# Antibody Fv substitutions at the interface with RelE

The target was the addiction module toxin RelE from Planctomycetota, or possibly one domain of it.

Target sequence: MAYRVEIDRQALKVMAGLPNKIQRQIAERIDSLADDPFPPDAEQIKGQVDIRRIRSGDYRIAYTIRKNILCVLVLRIGDRKDFYRYFDR

Starting Fv, numbered sequentially along each chain: VH: EVQLQQSGAELVRPGASVKLSCTASGFTITKYSMHWVKQRPEQGLEWIGRIYLFSGDTEYDPSFQGKATITADTSSNTAYLELSSLTSEDTAVYYCTRDKYSFGMGFQYWGQGTSVTVSS VL: DIQMTQSPASLSASVGETVTITCRASGNIYNFLAWYQQKQGKSPQLLVYNAKNLQDGVPSRFSGSGSGTQYSLKINSLQPEDFGSYYCQHADLYEPYTFGGGTKLEVK

Here is the predicted structure of the unmutated complex.
Amino acid sequence: MAYRVEIDRQALKVMAGLPNKIQRQIAERIDSLADDPFPPDAEQIKGQVDIRRIRSGDYRIAYTIRKNILCVLVLRIGDRKDFYRYFDR
Amino acid sequence: EVQLQQSGAELVRPGASVKLSCTASGFTITKYSMHWVKQRPEQGLEWIGRIYLFSGDTEYDPSFQGKATITADTSSNTAYLELSSLTSEDTAVYYCTRDKYSFGMGFQYWGQGTSVTVSS
Amino acid sequence: DIQMTQSPASLSASVGETVTITCRASGNIYNFLAWYQQKQGKSPQLLVYNAKNLQDGVPSRFSGSGSGTQYSLKINSLQPEDFGSYYCQHADLYEPYTFGGGTKLEVK
Repeated sequence: MAYRVEIDRQALKVMAGLPNKIQRQIAERIDSLADDPFPPDAEQIKGQVDIRRIRSGDYRIAYTIRKNILCVLVLRIGDRKDFYRYFDR
Repeated sequence: EVQLQQSGAELVRPGASVKLSCTASGFTITKYSMHWVKQRPEQGLEWIGRIYLFSGDTEYDPSFQGKATITADTSSNTAYLELSSLTSEDTAVYYCTRDKYSFGMGFQYWGQGTSVTVSS
Repeated sequence: DIQMTQSPASLSASVGETVTITCRASGNIYNFLAWYQQKQGKSPQLLVYNAKNLQDGVPSRFSGSGSGTQYSLKINSLQPEDFGSYYCQHADLYEPYTFGGGTKLEVK
């Protein structure tokens, strides 16, 4: 069962500005969510219902899953040190 | 292997309509946006529009509004381009194409093109 | 809508030369830019995506650069198979896609 993957525009802009190798690694991780939105490293973000994150090196990718429409929405991409600030406020 | 197989060449009269097809294999078109591109003889590439298959929403370049209609049939894994009120300016090769990823990043996969010739 | 101005429209060069093709956007496109090669009678082929990422299988003599409104494709040490047409493209998923006018690269 394949999911449609959508990306928030600001997250897409962050990815587009990253160094080539890192961008490719992140893009492949996100693309794989279409086939399996529950990879082994997916964890719920503390204090955030229905938001999960996966890793790509030092980067984190936050997403939500809308199973009823088979859609994964990538909400944020960021370096681990800055990533959780988005969810503090 | 990802492939986009387009329908055969069309010879049509001015004022008629034509419907071109693009059948995907190696992936499910509901996972991706499908795009159409026009190239007139000895000319550059023009993006016509796309269809977002999970919602059925379409988007067109303003110059193709009212000229082009993009549809899809998910059961046959096929996207379509209909061109209406044909004129000599519609004589071109039409490509279907797919982004590298479901979220874009450039057209990695292209059909072979369908030649449409509008002649009286 | 973003307009893409590609230059030069045509370019003559010899095997072994280094050439640069440029593309200017009418507004900031945030590296959402692709480069394509099209040989006569063939479908276009993706060379570079997101301004700087080389598509798999594309020789390393090709490179993309730029940011904001100004982008370039550089071809080091031209080979006989590099002659053909080149197109830049604004490829922002949230905007209409637009192509540059193209550059025809011909053997001198």

All structures and changes in binding were predicted by computation, and none was checked by experiment.

## CDR-H3 and the VL contacts with the target helices

Round 1 changed VH Ser102 to Arg, VL Phe32 to Leu and VL Asn53 to Val. The serine, in CDR-H3, had only grazed target Val5 and Asp31. The phenylalanine, in CDR-L1, had rested against target Leu12, Lys13 and Ala16, while the asparagine, in CDR-L2, had touched target Asn20 and hydrogen-bonded to Gln23.

The variant was a better predicted binder and became the template. VH Arg102 formed salt bridges with target Asp31 and Asp35, made backbone hydrogen bonds with Asp31 and lay against Ala34. VL Leu32 kept target Leu12 and Ala16, and VL Val53 contacted target Asn20, Gln23 and Arg24. A long cationic side chain plausibly suited the acidic patch, although the three contributions could not be separated.

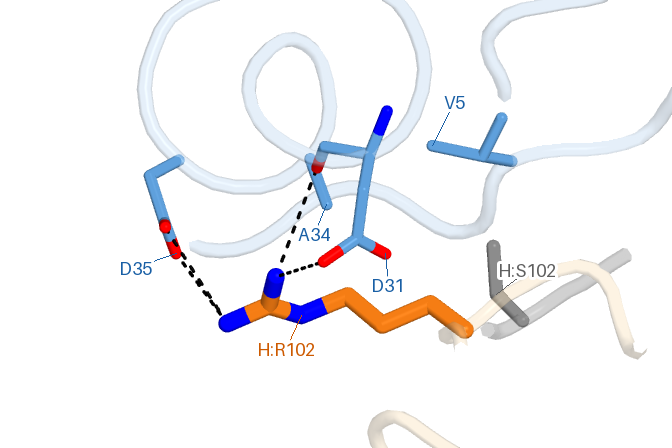
VH Ser102 to Arg beside target Val5, Asp31, Ala34 and Asp35, with the old side chain gray, the new one orange and target residues blue. These views use one predicted model apiece and draw its polar contacts as dashes; some don't hold up in repeat predictions, and the text doesn't count them.

In round 2, the only substitution was VL Lys52 to Asn, at a CDR-L2 position whose backbone hydrogen-bonded to target Asn20. The result was a poorer predicted binder, and the lysine stayed. The backbone bond survived, so the contacts did not explain the decline.

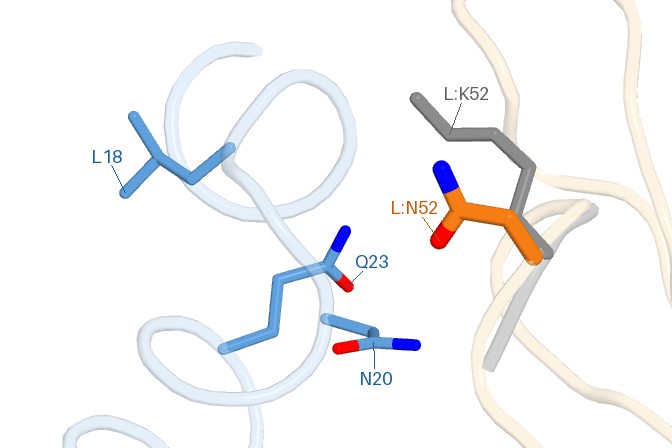
VL Lys52 to Asn near target Leu18, Asn20 and Gln23.

## CDR-L3 and the aromatic contacts of VH

Round 3 combined VL Leu32 to Lys, VL Asp92 to Glu and VL Tyr94 to Phe. The leucine had contacted target Leu12 and Ala16. In CDR-L3, the aspartate had paired with target Arg9, and the tyrosine had lain against target Asp8 and Arg9 while hydrogen-bonding to the backbone of Ile7 and Arg9.

This Fv was a far poorer predicted binder and was discarded. It could not be placed reliably on the target, so its contacts were unknown. Removing the tyrosine hydroxyl or bringing a charge to a nonpolar patch could each have been costly.

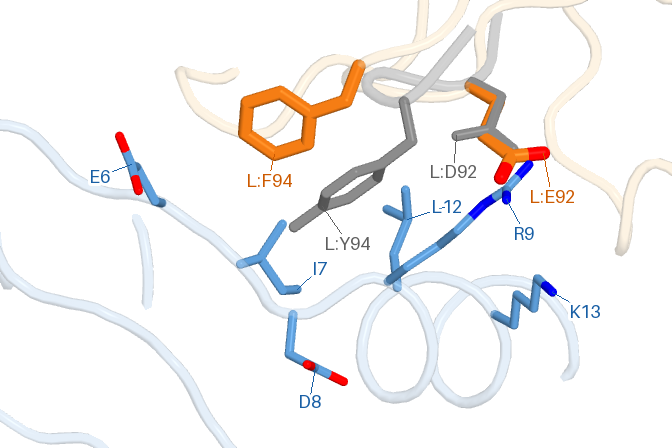
VL Tyr94 to Phe and VL Asp92 to Glu, overlaid on the template's pose, with target Glu6 through Arg9, Leu12 and Lys13.

Round 4 tested VH Phe54 to Pro, VH Tyr101 to Thr and VL Leu93 to Met. The original side chains had met, respectively, target Arg4 from CDR-H2, target Ala27, Glu28 and Asp31 from CDR-H3, and target Leu12 from CDR-L3.

The template was retained, as the variant was a far poorer predicted binder. VH Pro54 still reached target Arg4, but VH Thr101 only brushed target Asp31, and VL Met93 only brushed target Ile7 and Leu12. Nearby, VH Phe103 lost target Val5 and Asp31. Threonine was probably too small to cover the helix as the ring had, though all three substitutions may have mattered.

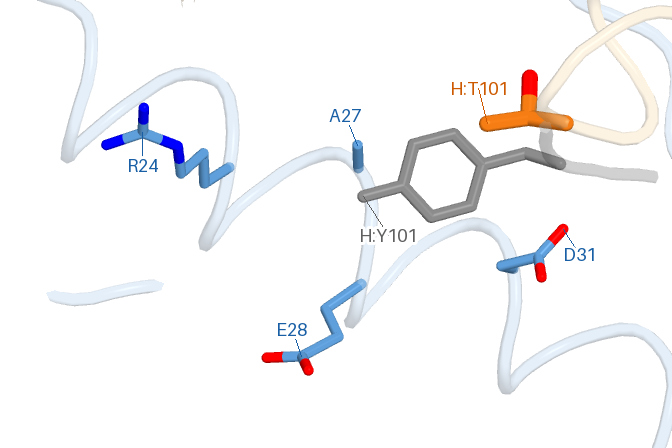
VH Tyr101 to Thr beside target Arg24, Ala27, Glu28 and Asp31.

## CDR-H1, CDR-L1 and CDR-L2

Round 5 changed VH Lys31 to His in CDR-H1, where the template's lysine touched Ala2 near the target's N terminus. This gave a better predicted binder, which became the template. The histidine touched the same residue, leaving no evident structural reason for the gain.

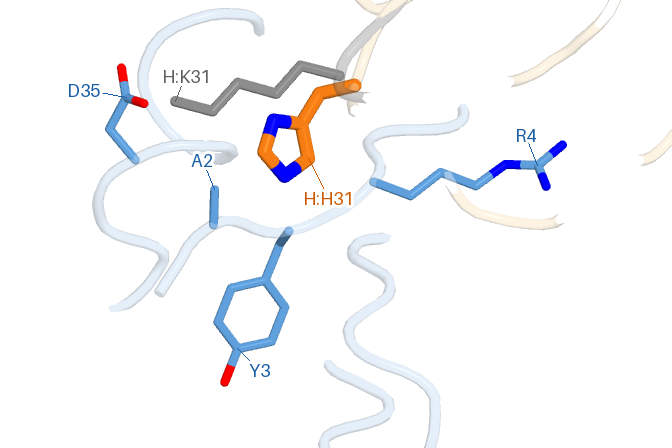
VH Lys31 to His near target Ala2, Tyr3, Arg4 and Asp35.

Round 6 introduced VL Leu32 to Ile, where the leucine now rested on target Leu12. The isoleucine variant was a poorer predicted binder and was set aside. It kept that contact, and elsewhere VH Phe54 gained target Ile69 and VL Glu95 added packing against target Arg9. These contacts did not account for the loss, though branching closer to the backbone may have fitted less well.

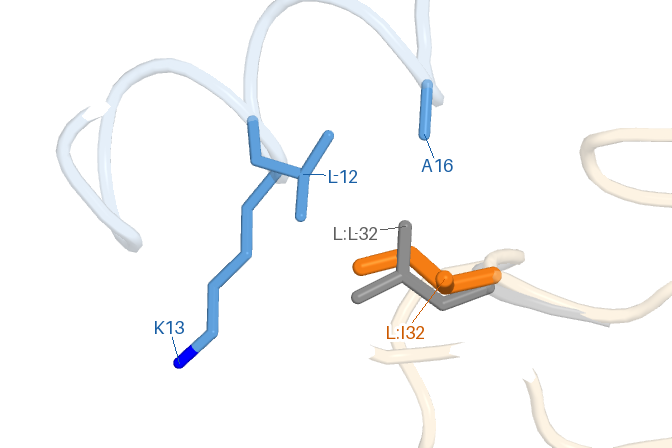
VL Leu32 to Ile beside target Leu12, Lys13 and Ala16.

Round 7 made the same exchange in CDR-L2, VL Leu54 to Ile, at a residue in only marginal contact with target Arg24. The variant was a comparable predicted binder, and the template was unchanged. The backbone of VL Ile54 hydrogen-bonded to target Arg24, but this peripheral position appeared indifferent to the choice of isomer.

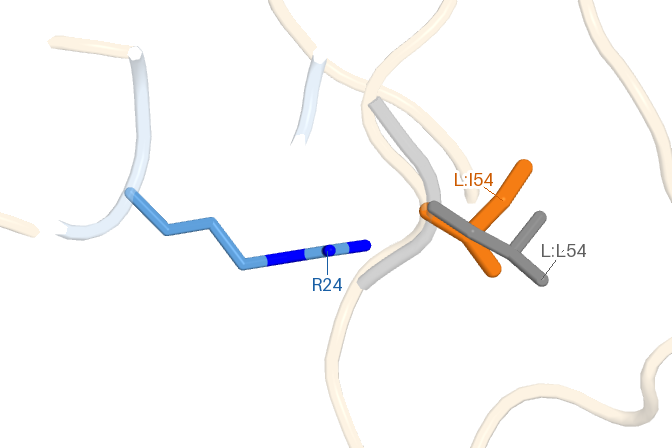
VL Leu54 to Ile next to target Arg24.

## The target's N-terminal strand and adjoining helices

Round 8 comprised VH Ser55 to Tyr, VL Asp92 to Glu and VL Tyr94 to Asp. The serine, in CDR-H2, had hydrogen-bonded to target Arg4. The aspartate had held target Arg9, and the tyrosine had engaged the target from Ile7 to Arg9.

A poorer predicted binder resulted, and none of the three was kept. VH Tyr55 leaned on target Arg4 without the hydrogen bond, VL Glu92 preserved the salt bridge, and VL Asp94 made no lasting contact. The lost hydrogen bonds were a likely cost, since the added acid did not evidently engage target Arg9.

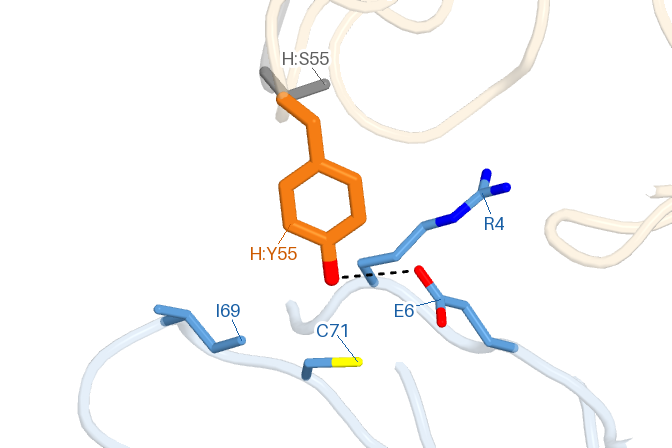
VH Ser55 to Tyr with target Arg4, Glu6, Ile69 and Cys71.

The substitutions in round 9 were VH Phe54 to Val, VH Phe103 to Leu and VL Leu93 to Gly. VH Phe54 had touched target Leu70, and VL Leu93 target Leu12. VH Phe103, in CDR-H3, had nestled among target Val5, Ile7, Met15, Ala27, Ile30 and Asp31.

Together they produced a far poorer predicted binder, which was rejected. VH Val54 and VL Gly93 had no stable contacts, VH Leu103 merely skimmed target Leu12 and Ile30, and VH Arg102 lost its salt bridge to target Asp31. The smaller residues probably left hydrophobic surface uncovered, particularly the hollow between strand and helices.

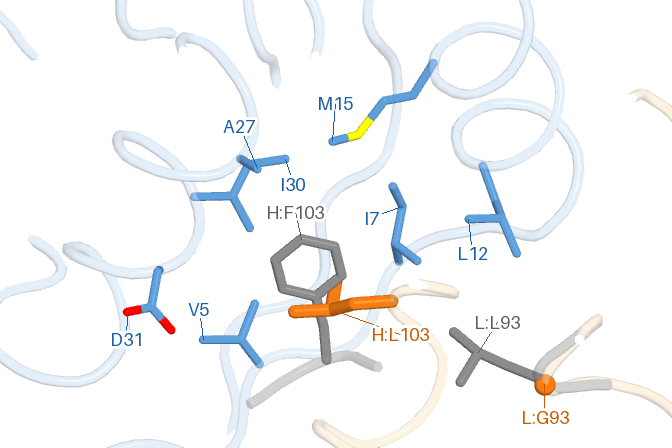
VH Phe103 to Leu and VL Leu93 to Gly with target Val5, Ile7, Leu12, Met15, Ala27, Ile30 and Asp31.

Round 10 applied VH Arg102 to Ser, VL Leu32 to Phe and VL Val53 to Asn, restoring the starting residues there. The arginine had engaged target Asp31, Ala34 and Asp35, the leucine target Leu12, and the valine target Asn20, Gln23 and Arg24.

The reverted Fv was a poorer predicted binder, so the template stood. VH Ser102 only hydrogen-bonded to the backbone of target Val5. VL Phe32 regained target Lys13 and Ala16, and VL Asn53 recovered its bond to target Gln23 but lost Arg24. These gains apparently did not offset the missing salt bridges and packing, which supported the round 1 substitutions as a set.

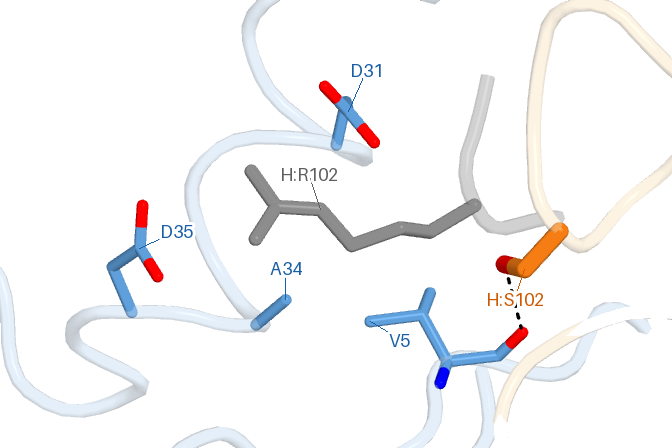
VH Arg102 to Ser beside target Val5, Asp31, Ala34 and Asp35.

Round 11 brought together VH Phe103 to Ser, VL Tyr49 to Phe and VL Tyr94 to Ser. VH Phe103 had filled the hydrophobic hollow, and VL Tyr94 had bonded to the backbone of target Ile7 and Arg9. VL Tyr49, a framework residue, had just reached target Arg24.

The variant, a far poorer predicted binder, was not carried forward. VH Ser103 retained only target Ile7, VL Ser94 touched target Arg9 without the hydrogen bonds, and VL Phe49 remained marginal. As in round 9, the salt bridge between VH Arg102 and target Asp31 disappeared, suggesting that the ring of VH Phe103 also helped to position its neighbor.

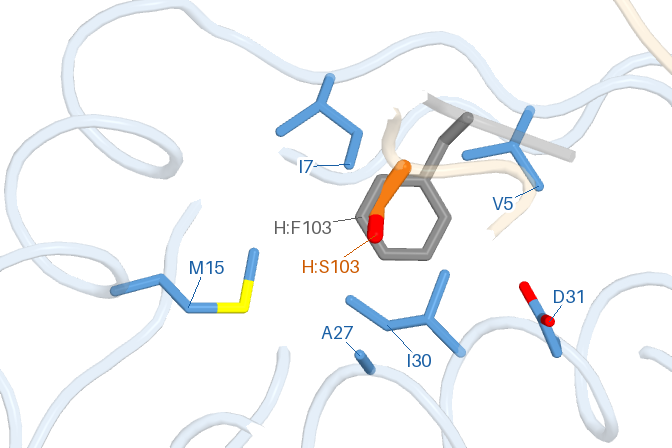
VH Phe103 to Ser amid target Val5, Ile7, Met15, Ala27, Ile30 and Asp31.

## The target's charged helical surfaces

Round 12 examined VH Tyr52 to Trp, VH Arg102 to Tyr and VL Tyr30 to Val. VH Tyr52, in CDR-H2, had lain against target Arg4, and VL Tyr30, in CDR-L1, against target Lys13. The arginine had bridged target Asp31 and Asp35.

This combination was a far poorer predicted binder and was dropped. VH Trp52 made only slight contact with target Arg4, while VL Val30 still met target Lys13. VH Tyr102 covered target Val5, Asp31 and Ala34 but could form no salt bridge, so bulk probably did not replace charge.

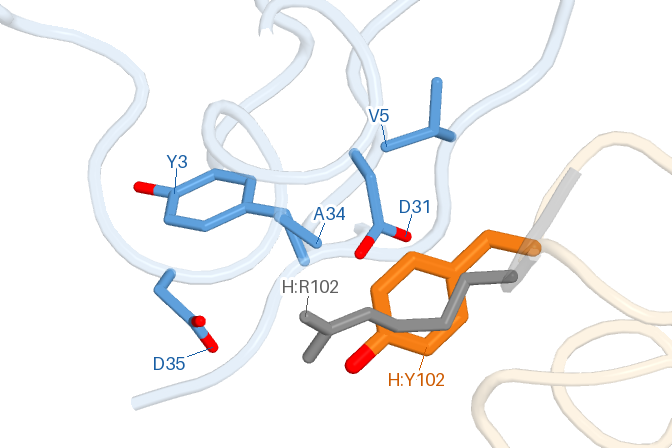
VH Arg102 to Tyr with target Tyr3, Val5, Asp31, Ala34 and Asp35.

In round 13, the changes were VH Tyr101 to Phe, VL Lys52 to His and VL Asp92 to Glu. The tyrosine had spanned target Ala27, Glu28 and Asp31, the lysine's backbone had bonded to target Asn20, and the aspartate had paired with target Arg9.

The outcome was a poorer predicted binder, leaving the template in place. VL His52 added a hydrogen bond to target Asn20 and VL Glu92 kept the salt bridge, but VH Phe101 lost target Glu28. VH Phe103 also lost target Val5, and VL Leu32 shifted from target Leu12 to Ala16. The tyrosine hydroxyl may have helped beside the glutamate, although it was not tested alone.

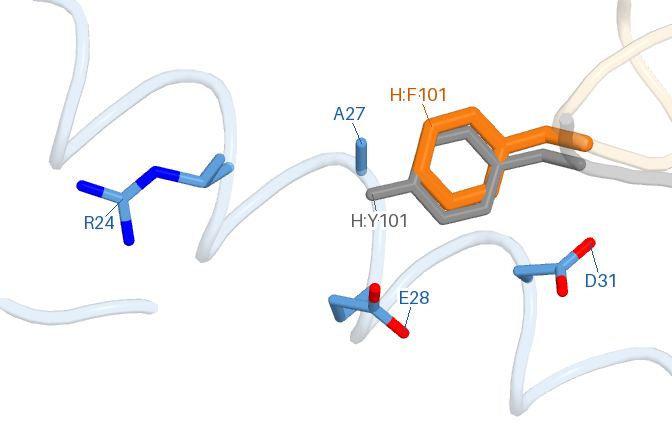
VH Tyr101 to Phe beside target Arg24, Ala27, Glu28 and Asp31.

Round 14 joined VH Met105 to Leu and VH Gln108 to Ala, both in CDR-H3, with VL Tyr49 to Trp. The methionine had contacted target Met15, the glutamine had made no persistent contact, and the tyrosine had grazed target Arg24.

The variant was a better predicted binder and became the template. VH Leu105 kept target Met15, and VH Ala108 remained out of contact. VL Trp49 packed against target Gln23 and Arg24, and VL Lys52 gained packing against target Asn20. The larger indole plausibly reached side chains that tyrosine and phenylalanine had scarcely met, but its share of the gain was not isolated.

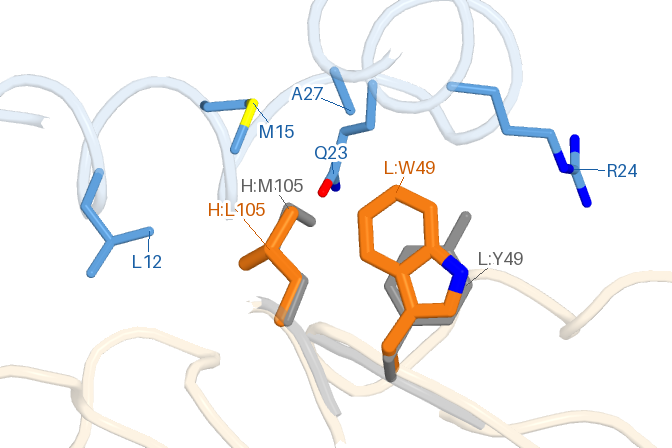
VH Met105 to Leu and VL Tyr49 to Trp with target Leu12, Met15, Gln23, Arg24 and Ala27.

Round 15 tested VH Arg102 to Tyr, VL Asp92 to Arg and VL Tyr94 to Leu. The arginine had paired with target Asp31 and Asp35, the aspartate with target Arg9, and the tyrosine had bonded to the backbone of target Ile7 and Arg9.

The Fv was a far poorer predicted binder and was not adopted. No dependable binding geometry emerged. The substitutions removed the groups behind those salt bridges and hydrogen bonds and probably set a positive charge against target Arg9.

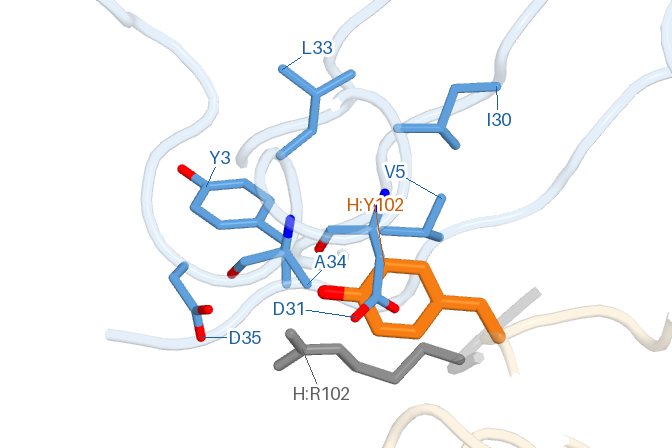
VH Arg102 to Tyr, overlaid on the template's pose, with target Tyr3, Val5, Ile30, Asp31, Leu33, Ala34 and Asp35.

## The assembled interface

The best design overall came from round 14. It carried VH His31, Arg102, Leu105 and Ala108 with VL Leu32, Trp49 and Val53. It was a far better predicted binder than the starting Fv, and its interface was modelled with confidence.

Final Fv: VH: EVQLQQSGAELVRPGASVKLSCTASGFTITHYSMHWVKQRPEQGLEWIGRIYLFSGDTEYDPSFQGKATITADTSSNTAYLELSSLTSEDTAVYYCTRDKYRFGLGFAYWGQGTSVTVSS VL: DIQMTQSPASLSASVGETVTITCRASGNIYNLLAWYQQKQGKSPQLLVWNAKVLQDGVPSRFSGSGSGTQYSLKINSLQPEDFGSYYCQHADLYEPYTFGGGTKLEVK

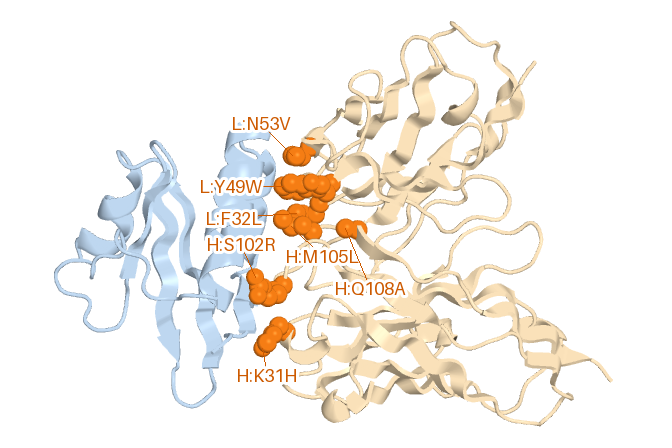
The final complex, with the target pale blue, the Fv pale orange and side chains that differ from the start as orange spheres.

The predictions favored a CDR-H3 with a phenylalanine at VH 103 in the hollow around target Val5, Ile7 and Ile30, flanked by tyrosine at VH 101 over target Ala27 and Glu28 and arginine at VH 102 facing target Asp31 and Asp35. Around target Arg9, they favored acids at VL 92 and 95, with aspartate at 92, and a tyrosine at VL 94 able to bond to the target backbone.

Nonpolar packing completed the preferred interface, with leucines at VL 32 and 93 on target Leu12, leucine at VH 105 on target Met15, and VL Trp49 and Val53 along target Gln23 and Arg24. VH Phe54 and Ser55 met target Arg4. Single substitutions favored histidine over lysine at VH 31, lysine over asparagine at VL 52 and leucine over isoleucine at VL 32.

Most other preferences rested on grouped substitutions and were less certain for any one position. With that caveat, the predictions argued against shrinking the CDR-H3 aromatics, removing the charge at VH 102, replacing VL Tyr94, or placing a cation opposite target Arg9.